# Covering a greasy strand edge ringed with charge: a minibinder for a DUF2691 family protein

The target is a DUF2691 family protein from *Ectobacillus antri*, and the site poses a mixed problem. Y42, I44, F49, Y78 and I80 offer an oily, partly aromatic surface, while E14, E40, D46, D47, D120 and D122 surround it with negative charge, and R9, K45 and K76 add positive charge. A binder has to bury the first group without leaving the others unanswered.

Structures and effects here are all computed: each outcome comes from a prediction model's view of the interface, and no experiment has tested any of them.

Target sequence: MEHIGVRFRAPGDENTMVSILQLLEFVDIETYMWQVTNHEIYIIKDDGFVGTDGLFGDRSSVYSGKEIELELTGKKYYAISISLRGFPKHVDKNEIENFYLKDIFDFPQMSCELILNLVDNDYLFFLCKDETLLDVARNHFKNIGCYDITYITST

Starting binder, 67 residues: MEVKLISIKSYKLTPKERLYVLKLSLGEEIFYAFFIVDENGKILKGGNQNKDPEVIERTIEILKEFI

The predicted pose of the binder on its target:
């Protein structure tokens, strides 16, 4: 596989804040089990309180697609960092909990099927083994106003 | 040591309110502050990861240059 993913930027300051569920809208997230890790993400509340309540708890953990939706739906949040890593449901939970990706170029050999990584609500990458889904992803990101979209290659 | 602005971003939350997100440093410490500001530039709410009152005050001074 020549292309393993894309790097891109979230829409600029004049737009509404991008959300994780919006970024993953093209993915049937219930078909995966998810590792959520490297996360520092805060709720932005409509009643005027900001920035003190975190999402996803203090440590890396494994979530179903429904649990991801429940945690995020109806909330505005800012991600200083977060990595969401999708695995086929048949992968052992302990393997998912202990999953570690030292180098993104090892991704094609790992059991993880897709990764969304977000820094400062702005700097993103999306890794995906399925080339058709990667093409869908790239078009989706462009359509929602993401920019500077470039491929990540395995070599 | 003095509080330095690394970056500032803003987002439309509602027709009348914007979220401002400041990434700041104090020496080697990196921290974030969040503010909701109305269309007239009034700070409605805020939060700062650094809880030192002097840092909070300085952070608001920095924000005011942008609103």
């Amino acid at each position: 596989m020549e292309h393993i993913g894309v790097r891109f930027r979230a829409p600029g300051d004049e737009n509404t804040m991008v959300s994780i569920l919006q970024l993953l809208e093209f993915v049937d997230i219930e078909t995966y089990m998810w590792q959520v890790t490297n996360h520092e993400i805060y709720i932005i509340k409509d009643d005027g309180f900001v920035g003190t309540d975190g999402l996803f708890g203090d440590r890396s953990s494994v979530y179903s697609g429904k649990e991801i939706e429940l945690e995020l739906t109806g909330k505005k949040y800012y991600a200083i960092s977060i990595s969401l890593r999708g695995f086929p449901k048949h992968v052992d939970k302990n393997e998912i909990e202990n999953f570690y990706l030292k180098d993104i170029f090892d991704f094609p050999q790992m059991s993880c099927e897709l990764i969304l990584n977000l820094v400062d609500n702005d700097y993103l990458f999306f890794l995906c083994k399925d080339e058709t889904l990667l093409d869908v992803a790239r078009n989706h990101f462009k359509n929602i106003g993401c920019y500077d979209i470039t491929y990540i290659t395995s070599t | 040591m003095e509080v330095k602005l690394i970056s500032i971003k803003s987002y439309k939350l509602t027709p009348k309110e914007r979220l401002y997100v400041l990434k700041l440093s104090l020496g080697e410490e990196i921290f974030y502050a969040f503010f909701i500001v109305d269309e007239n530039g009034k700070i409605l709410k805020g939060g700062n990861q650094n809880k030192d009152p002097e840092v909070i005050e300085r952070t608001i001074e920095i924000l005011k240059e942008f609103i």

In the starting model, the binder's first three strands did most of the work. Its K9 paired with the target's D122 and Y11 lay on M17 and Y78. L13 and L19 covered I44, V21 met Y78, and K23 paired with D120. Y32 contacted I80 and D120, F34 sat across I44, V50, G51 and Y78, and I36 touched V50. Further along, K45 rested on G48 and Q49 hydrogen-bonded to E40.

## Step 1: K12M + L13E + F34L

The verdict on K12M + L13E + F34L was reduced binding, as predicted, and the incumbent stayed. L13 had packed on the target's I44; E13 turned to K76 and formed a salt bridge. L34 kept I44 and gained F49 but lost Y78, V50 and G51. M12 made backbone hydrogen bonds with D13 and N15. The pose also shifted. Trading oily surface for charge probably cost cover over I44, though the three edits cannot be separated.

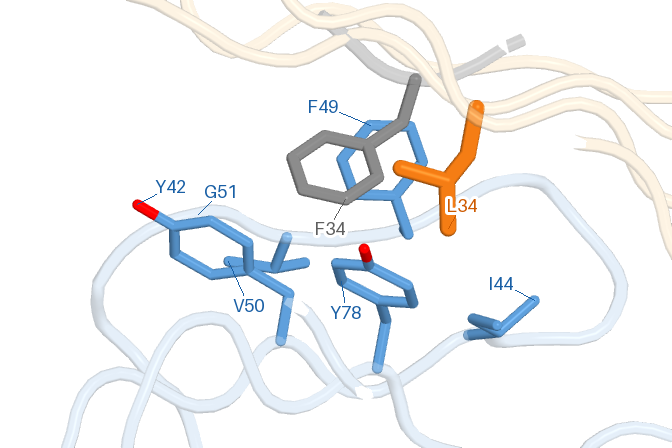
Close-up of F34L, with the old side chain gray, the new one orange and target residues Y42, I44, F49, V50, G51 and Y78 blue. The close-ups each come from a single predicted structure, whose polar contacts are dashed; only those that persist from model to model count as bonds in the text.

## Step 2: K9R + R18Y

The K9R + R18Y variant's affinity was estimated to be lower than the incumbent's, so it was set aside. R9 on the binder kept the salt bridge to the target's D122 but lost K9's hydrogen bond to the backbone of D120. Y18 packed on E14, which R18 had only grazed. Nearby, F34 lost V50 and G51. These mixed changes do not single out a cause.

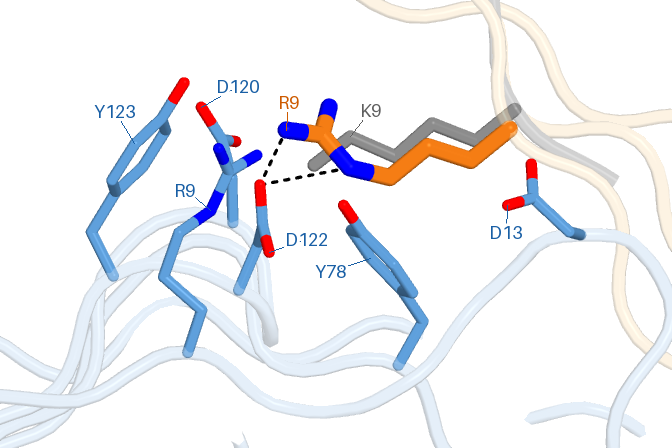
Close-up of K9R, with target residues R9, D13, Y78, D120, D122 and Y123.

## Step 3: Y11H + I36M

With Y11H + I36M, the binder was predicted to bind far less avidly, and the incumbent stood. Y11 had lain on the target's M17 and Y78; H11 held only M17. M36 lost I36's contact with V50 and found no steady replacement. Histidine is smaller and more polar than tyrosine, which may explain the poorer cover over Y78.

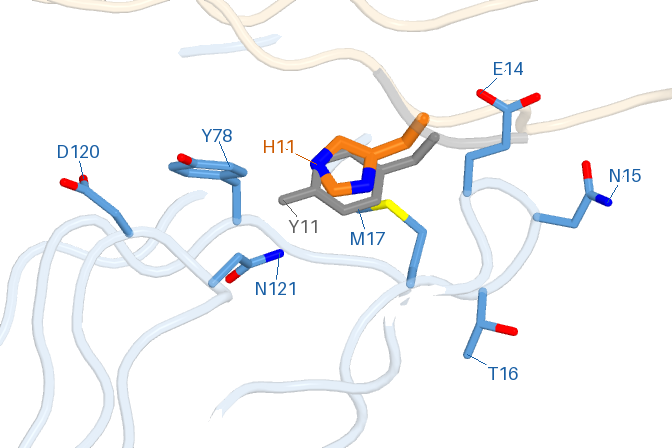
Close-up of Y11H, with target residues E14, N15, T16, M17, Y78, D120 and N121.

## Step 4: L19W + Y32K + F34W

The way I see it, L19W + Y32K + F34W was a heavy predicted loss for binding, and it was not carried forward. In the incumbent, L19 covered M17 and I44, Y32 met I80 and D120, and F34 spanned the oily patch. The model could not place the variant reliably, so its contacts cannot explain the drop. Two much bulkier side chains may simply have been hard to fit.

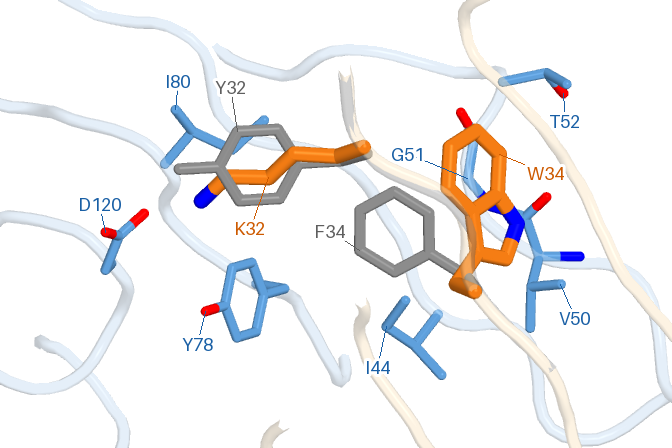
Close-up of F34W and Y32K, the variant laid onto the earlier design's pose, with target residues I44, V50, G51, T52, Y78, I80 and D120.

## Step 5: G47Y + Q49K

For G47Y + Q49K, the predicted binding call was unchanged relative to the incumbent, which was kept. Y47 packed on the target's Y42, V50 and G51, where G47 had made only slight contact with V50. K49 replaced Q49's hydrogen bond to E40 with a salt bridge. Lysine's positive charge suits that glutamate, which may be why the swap was tolerated.

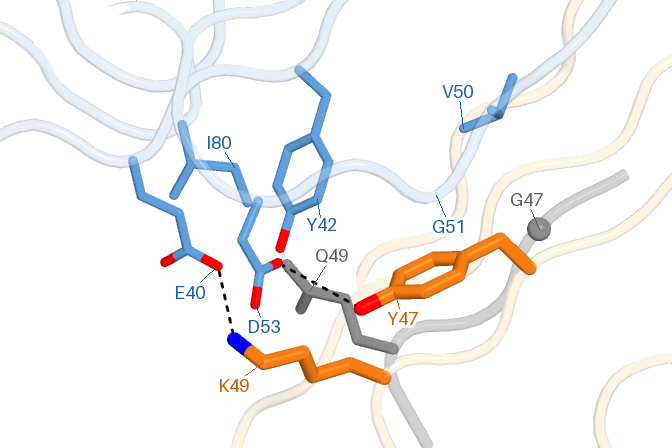
Close-up of Q49K and G47Y, with target residues E40, Y42, V50, G51, D53 and I80.

## Step 6: Y11F + L44V + Q49K

Through Y11F + L44V + Q49K the binder was modified, and its predicted affinity for the target fell sharply; the incumbent stayed. F11 still packed on M17 and Y78, and position 44 had no steady target contact before or after. K49 now met Y42 instead of E40. The contacts do not account for so large a drop. Y11F removed a hydroxyl, but the model shows no lost bond to blame.

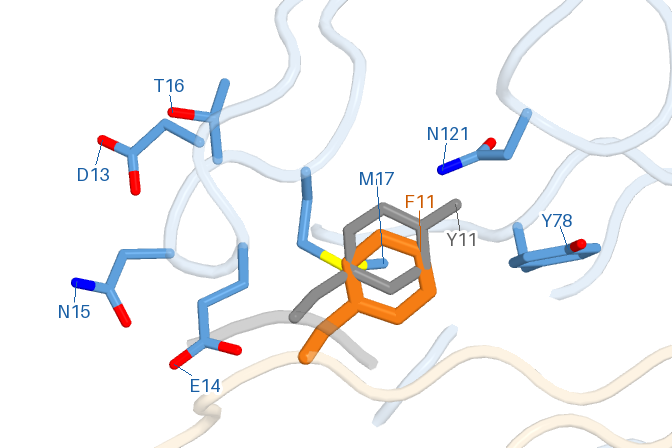
Close-up of Y11F, with target residues D13, E14, N15, T16, M17, Y78 and N121.

## Step 7: Y32H + F34V + K45H

The verdict on Y32H + F34V + K45H was strongly reduced binding, again a prediction, and the edits were dropped. H32 kept I80 and the hydrogen bond to D120, and its backbone bonded to Y42. H45 stayed on G48 and hydrogen-bonded to the backbone of D47. V34, however, held only Y42 and V50, losing I44, G51 and Y78. Valine is probably too small to cover what phenylalanine did.

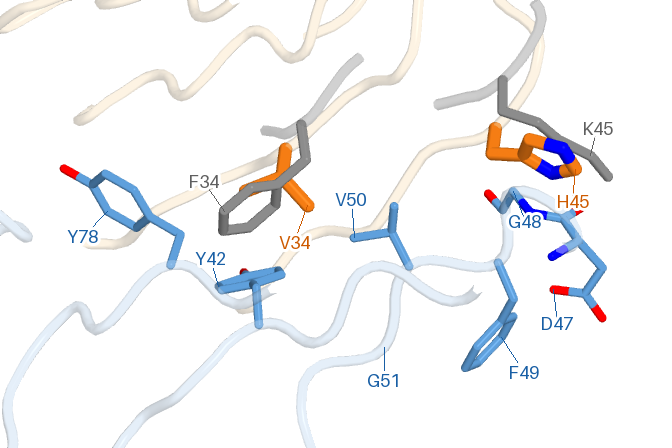
Close-up of F34V and K45H, with target residues Y42, D47, G48, F49, V50, G51 and Y78.

## Step 8: K9A + L19F + F34M

The K9A + L19F + F34M variant's affinity was estimated to be far lower than the incumbent's, which remained in place. F19 kept M17 and I44 and added Y78, while M34 moved to Y42, F49 and Y78. A9 made no steady contact, so the salt bridge to the target's D122 was gone. An uncharged alanine cannot answer that aspartate, a likely part of the loss.

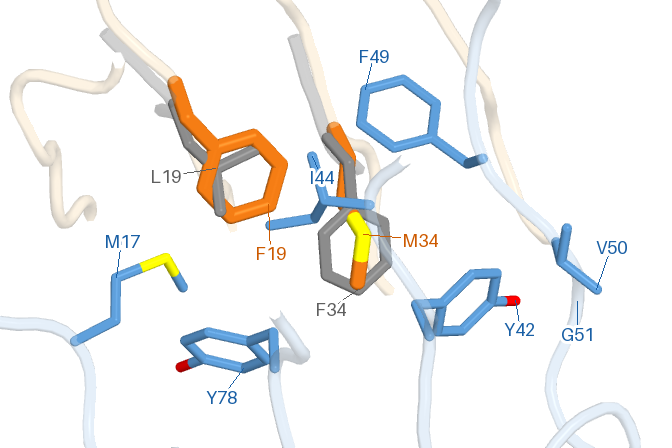
Close-up of F34M and L19F, with target residues M17, Y42, I44, F49, V50, G51 and Y78.

## Step 9: K12L + L13A + V21L

With K12L + L13A + V21L, the binder was expected to bind much less avidly, and the incumbent held. Before the edits, K12 brushed N15, L13 packed on I44 and V21 lay on Y78. No trustworthy placement of the variant emerged, so the new contacts are unknown. Alanine's smaller side chain may have left I44 poorly covered.

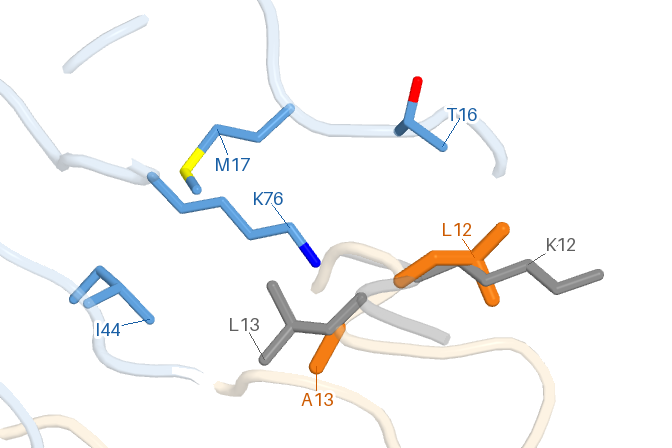
Close-up of L13A and K12L, the variant laid onto the earlier design's pose, with target residues T16, M17, I44 and K76.

## Step 10: L13A + I36R + Q49N

The way I see it, L13A + I36R + Q49N was another large predicted loss for binding, and none of it was kept. A13 gave up I44 and only grazed K76. R36 left V50 and hydrogen-bonded to the backbone of D46. N49 no longer bonded to E40. The pose shifted too, so blame is shared, but alanine was likely too short to replace leucine's oily contact.

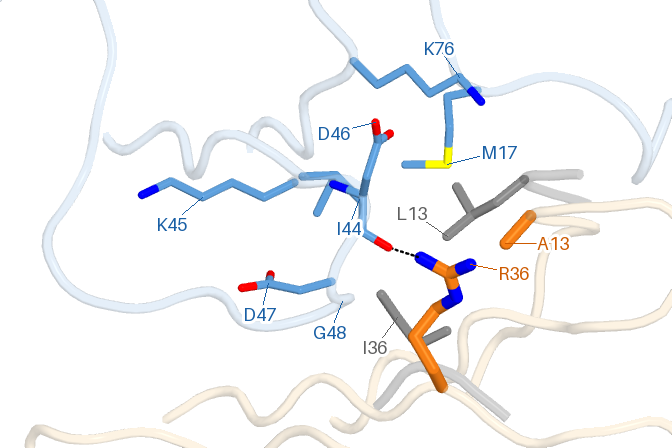
Close-up of I36R and L13A, with target residues M17, I44, K45, D46, D47, G48 and K76.

## Step 11: I8V + L13A + Y32R

For I8V + L13A + Y32R, the predicted binding call was far weaker relative to the incumbent, which stayed. I8 had no steady target contact, whereas L13 met I44 and Y32 served both I80 and D120. The variant could not be positioned with confidence, so the contacts give no explanation. Arginine's charge might suit D120, but it lacks tyrosine's aromatic ring.

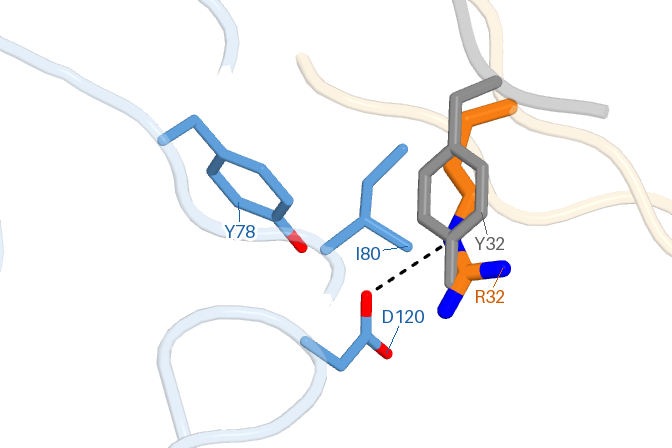
Close-up of Y32R, with target residues Y78, I80 and D120.

## Step 12: L44K + I60K

Through L44K + I60K the binder was modified, and its predicted affinity for the target rose; this variant became the incumbent. Neither position had a steady target contact, before or after, so direct contacts do not explain the gain. One possibility is that two added positive charges suit a target rich in acidic residues.

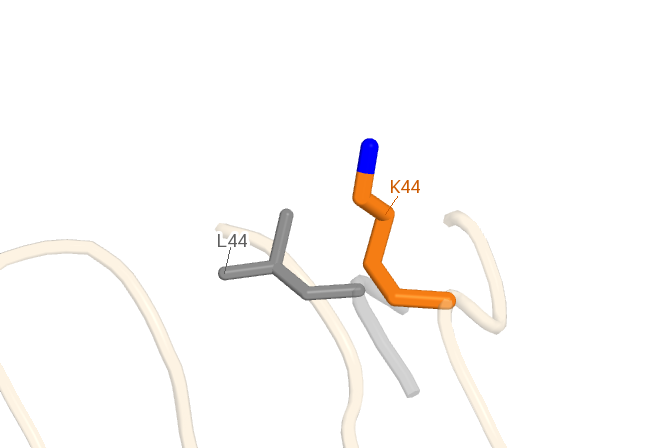
Close-up of L44K, with no target residue close enough to be drawn.

## Step 13: F35I + I36M + D38K

The verdict on F35I + I36M + D38K was unchanged binding, by prediction, and the step 12 design remained the incumbent. There, I36 packed on the target's F49; M36 only skimmed G48. L19 also lost M17. Positions 35 and 38 touched nothing steadily in either model. The contacts do not show what offset the lost packing.

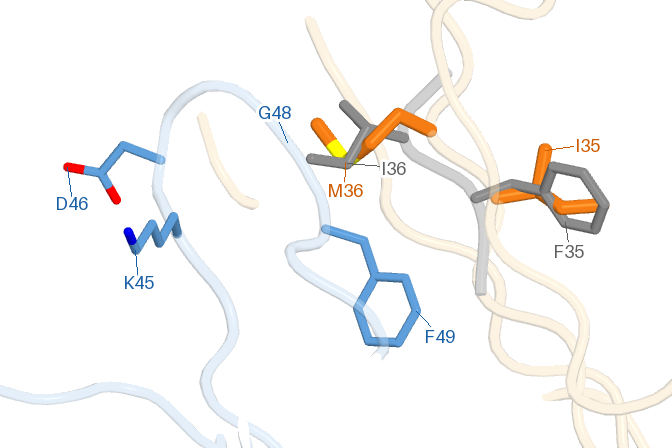
Close-up of I36M and F35I, with target residues K45, D46, G48 and F49.

## Step 14: T14N + E17T + I36M

The T14N + E17T + I36M variant's affinity was estimated to be higher than the incumbent's, and all three edits were carried forward. M36 now packed on D47 and G48 as well as F49. N14 and T17 lay lightly against D46. Elsewhere K9, L13 and L19 each lost a contact, so the gain was not simply more contact. Removing E17's negative charge beside D46 may have helped, but no variant isolates it.

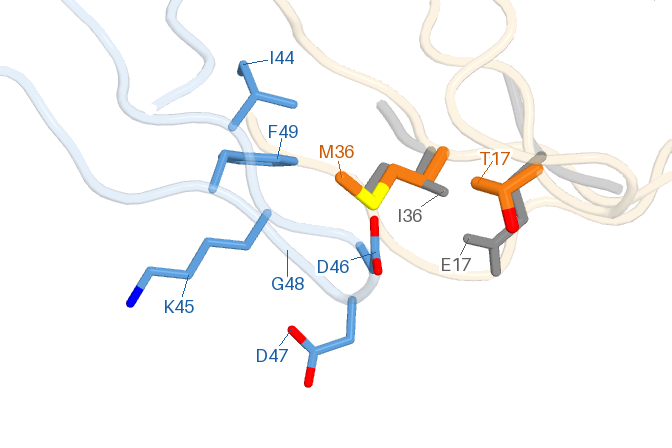
Close-up of I36M and E17T, with target residues I44, K45, D46, D47, G48 and F49.

## Step 15: K12L + G47F

With K12L + G47F, the binder was predicted to bind the target just as before, and the step 14 design stayed the incumbent. L12 kept the backbone hydrogen bond with E14 and packed on N15. F47 covered Y42, F49 and G51, where G47 had barely met F49. The contacts do not reveal why this extra packing earned nothing.

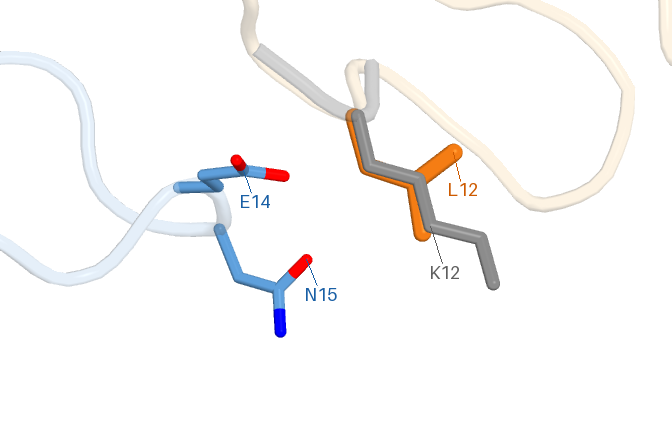
Close-up of K12L, with target residues E14 and N15.

## Step 16: K12L + L19F

The way I see it, K12L + L19F was a predicted non-event for binding, and the incumbent was kept. F19 held I44 and added M17 and F49. L12 packed on N15 but lost the backbone bond with E14, and the binder's R18 lost its salt bridge to E14. The larger aromatic surface may have been offset by that lost charge pairing.

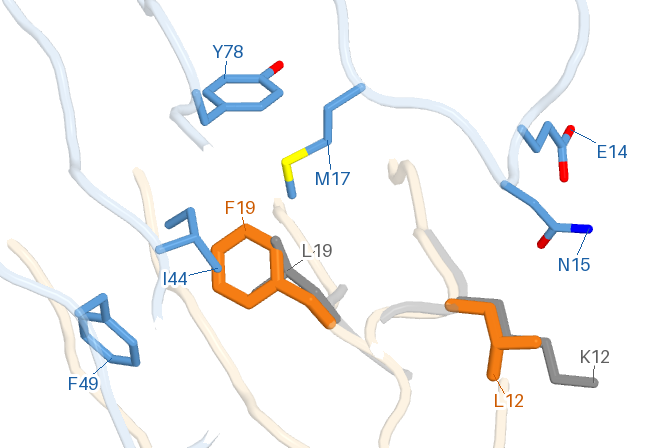
Close-up of L19F and K12L, with target residues E14, N15, M17, I44, F49 and Y78.

## Step 17: K9R + R18I + F34Y

For K9R + R18I + F34Y, the predicted binding call was severely weakened relative to the incumbent, which stayed. There, K9 paired with D122, R18 with E14, and F34 packed on Y42, F49 and Y78. The variant's pose was too uncertain to read. Isoleucine has no charge with which to pair E14, a plausible contributor.

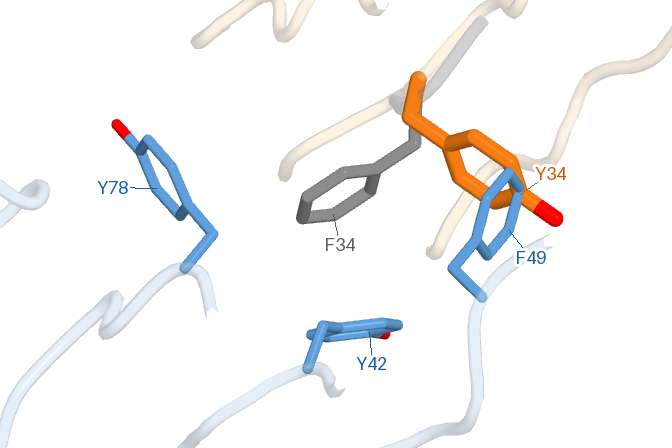
Close-up of F34Y, the variant laid onto the earlier design's pose, with target residues Y42, F49 and Y78.

## Step 18: Y32L + F34L

Through Y32L + F34L the binder was modified, and its predicted affinity for the target dropped steeply; the incumbent held. L34 kept Y42, F49 and Y78. L32 kept I80 but lost D120, and K9 gave up D122 for Y78 and the backbone of D120. Leucine cannot hydrogen-bond to D120 through its side chain, which probably mattered.

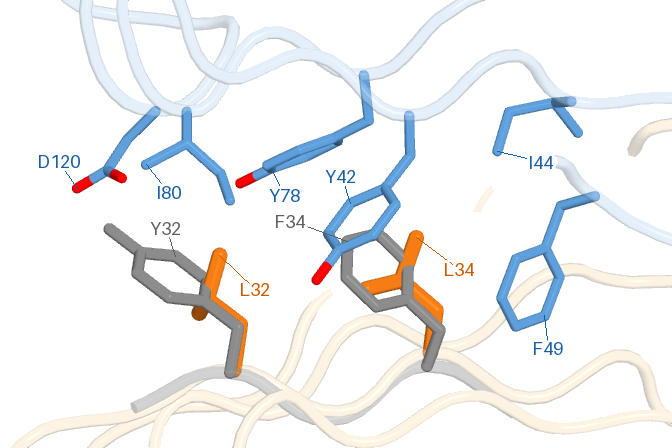
Close-up of F34L and Y32L, with target residues Y42, I44, F49, Y78, I80 and D120.

## Step 19: N14Q + L19G

The verdict on N14Q + L19G was much reduced binding, as computed, and neither edit was kept. Q14 gained a hydrogen bond to the backbone of D46, but G19 lost L19's packing on I44, and K12 lost its backbone bond with E14. Glycine has no side chain to cover I44, the likeliest weakness here.

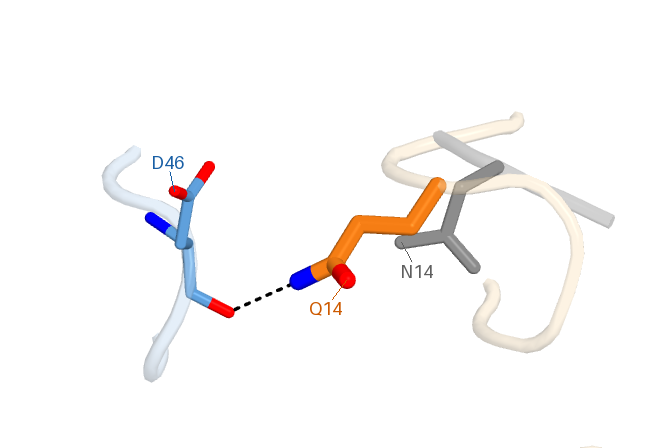
Close-up of N14Q, with target residue D46.

## The design that came out ahead

The best design overall was the step 14 variant, which carries L44K, I60K, T14N, E17T and I36M. It was predicted to bind far better than the starting binder.

Final binder sequence: MEVKLISIKSYKLNPKTRLYVLKLSLGEEIFYAFFMVDENGKIKKGGNQNKDPEVIERTKEILKEFI

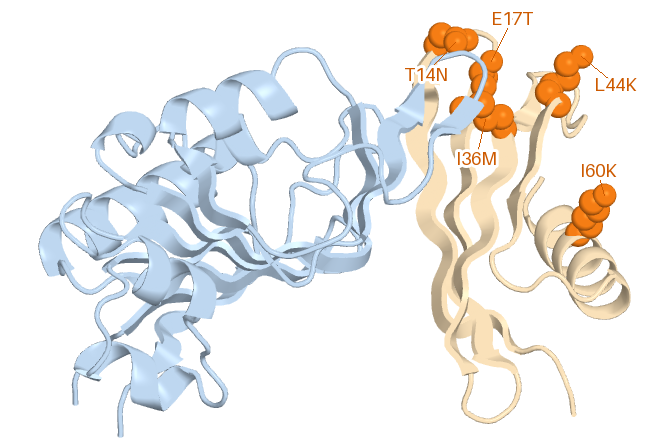
The whole final complex, with the target pale blue, the binder pale orange and the side chains that differ from the start shown as orange spheres.

## What this target wants from a binder

The predictions favor an oily, partly aromatic center. Y11 belongs over M17 and Y78: both histidine and phenylalanine there came with large losses, though always beside other edits. Leucine at 13 covers I44, and neither glutamate nor alanine replaced it successfully. Position 19 also needs an oily side chain over I44. Leucine served well, phenylalanine was tolerated in one pairing, and glycine came with a large loss.

Y32 and F34 look least open to change. Y32 combines an aromatic face for I80 with a hydrogen bond to D120, and lysine, histidine, arginine and leucine all accompanied large losses. At 34, leucine, tryptophan, valine, methionine and tyrosine all appeared in weaker variants, even when some contacts survived. Phenylalanine is the safest choice, although no edit there was tested alone.

Around this center, positive charge should face the acidic residues: K9 toward D122, R18 toward E14 and K23 toward D120. Arginine at 9 kept its salt bridge in one model, yet neither variant carrying it matched its incumbent. At 49, glutamine reaches E40; lysine was neutral in one combination and part of a large loss in another.

Methionine at 36 is favored only in company, having appeared in a loss, a tie and a gain. Extra bulk at 12 or 47 brought no clear benefit. The lysines at 44 and 60 are worth keeping as a pair, with their separate effects unknown. Above all, avoid shrinking the oily center or trading it for charge, and do not assume that more contacts mean better predicted binding.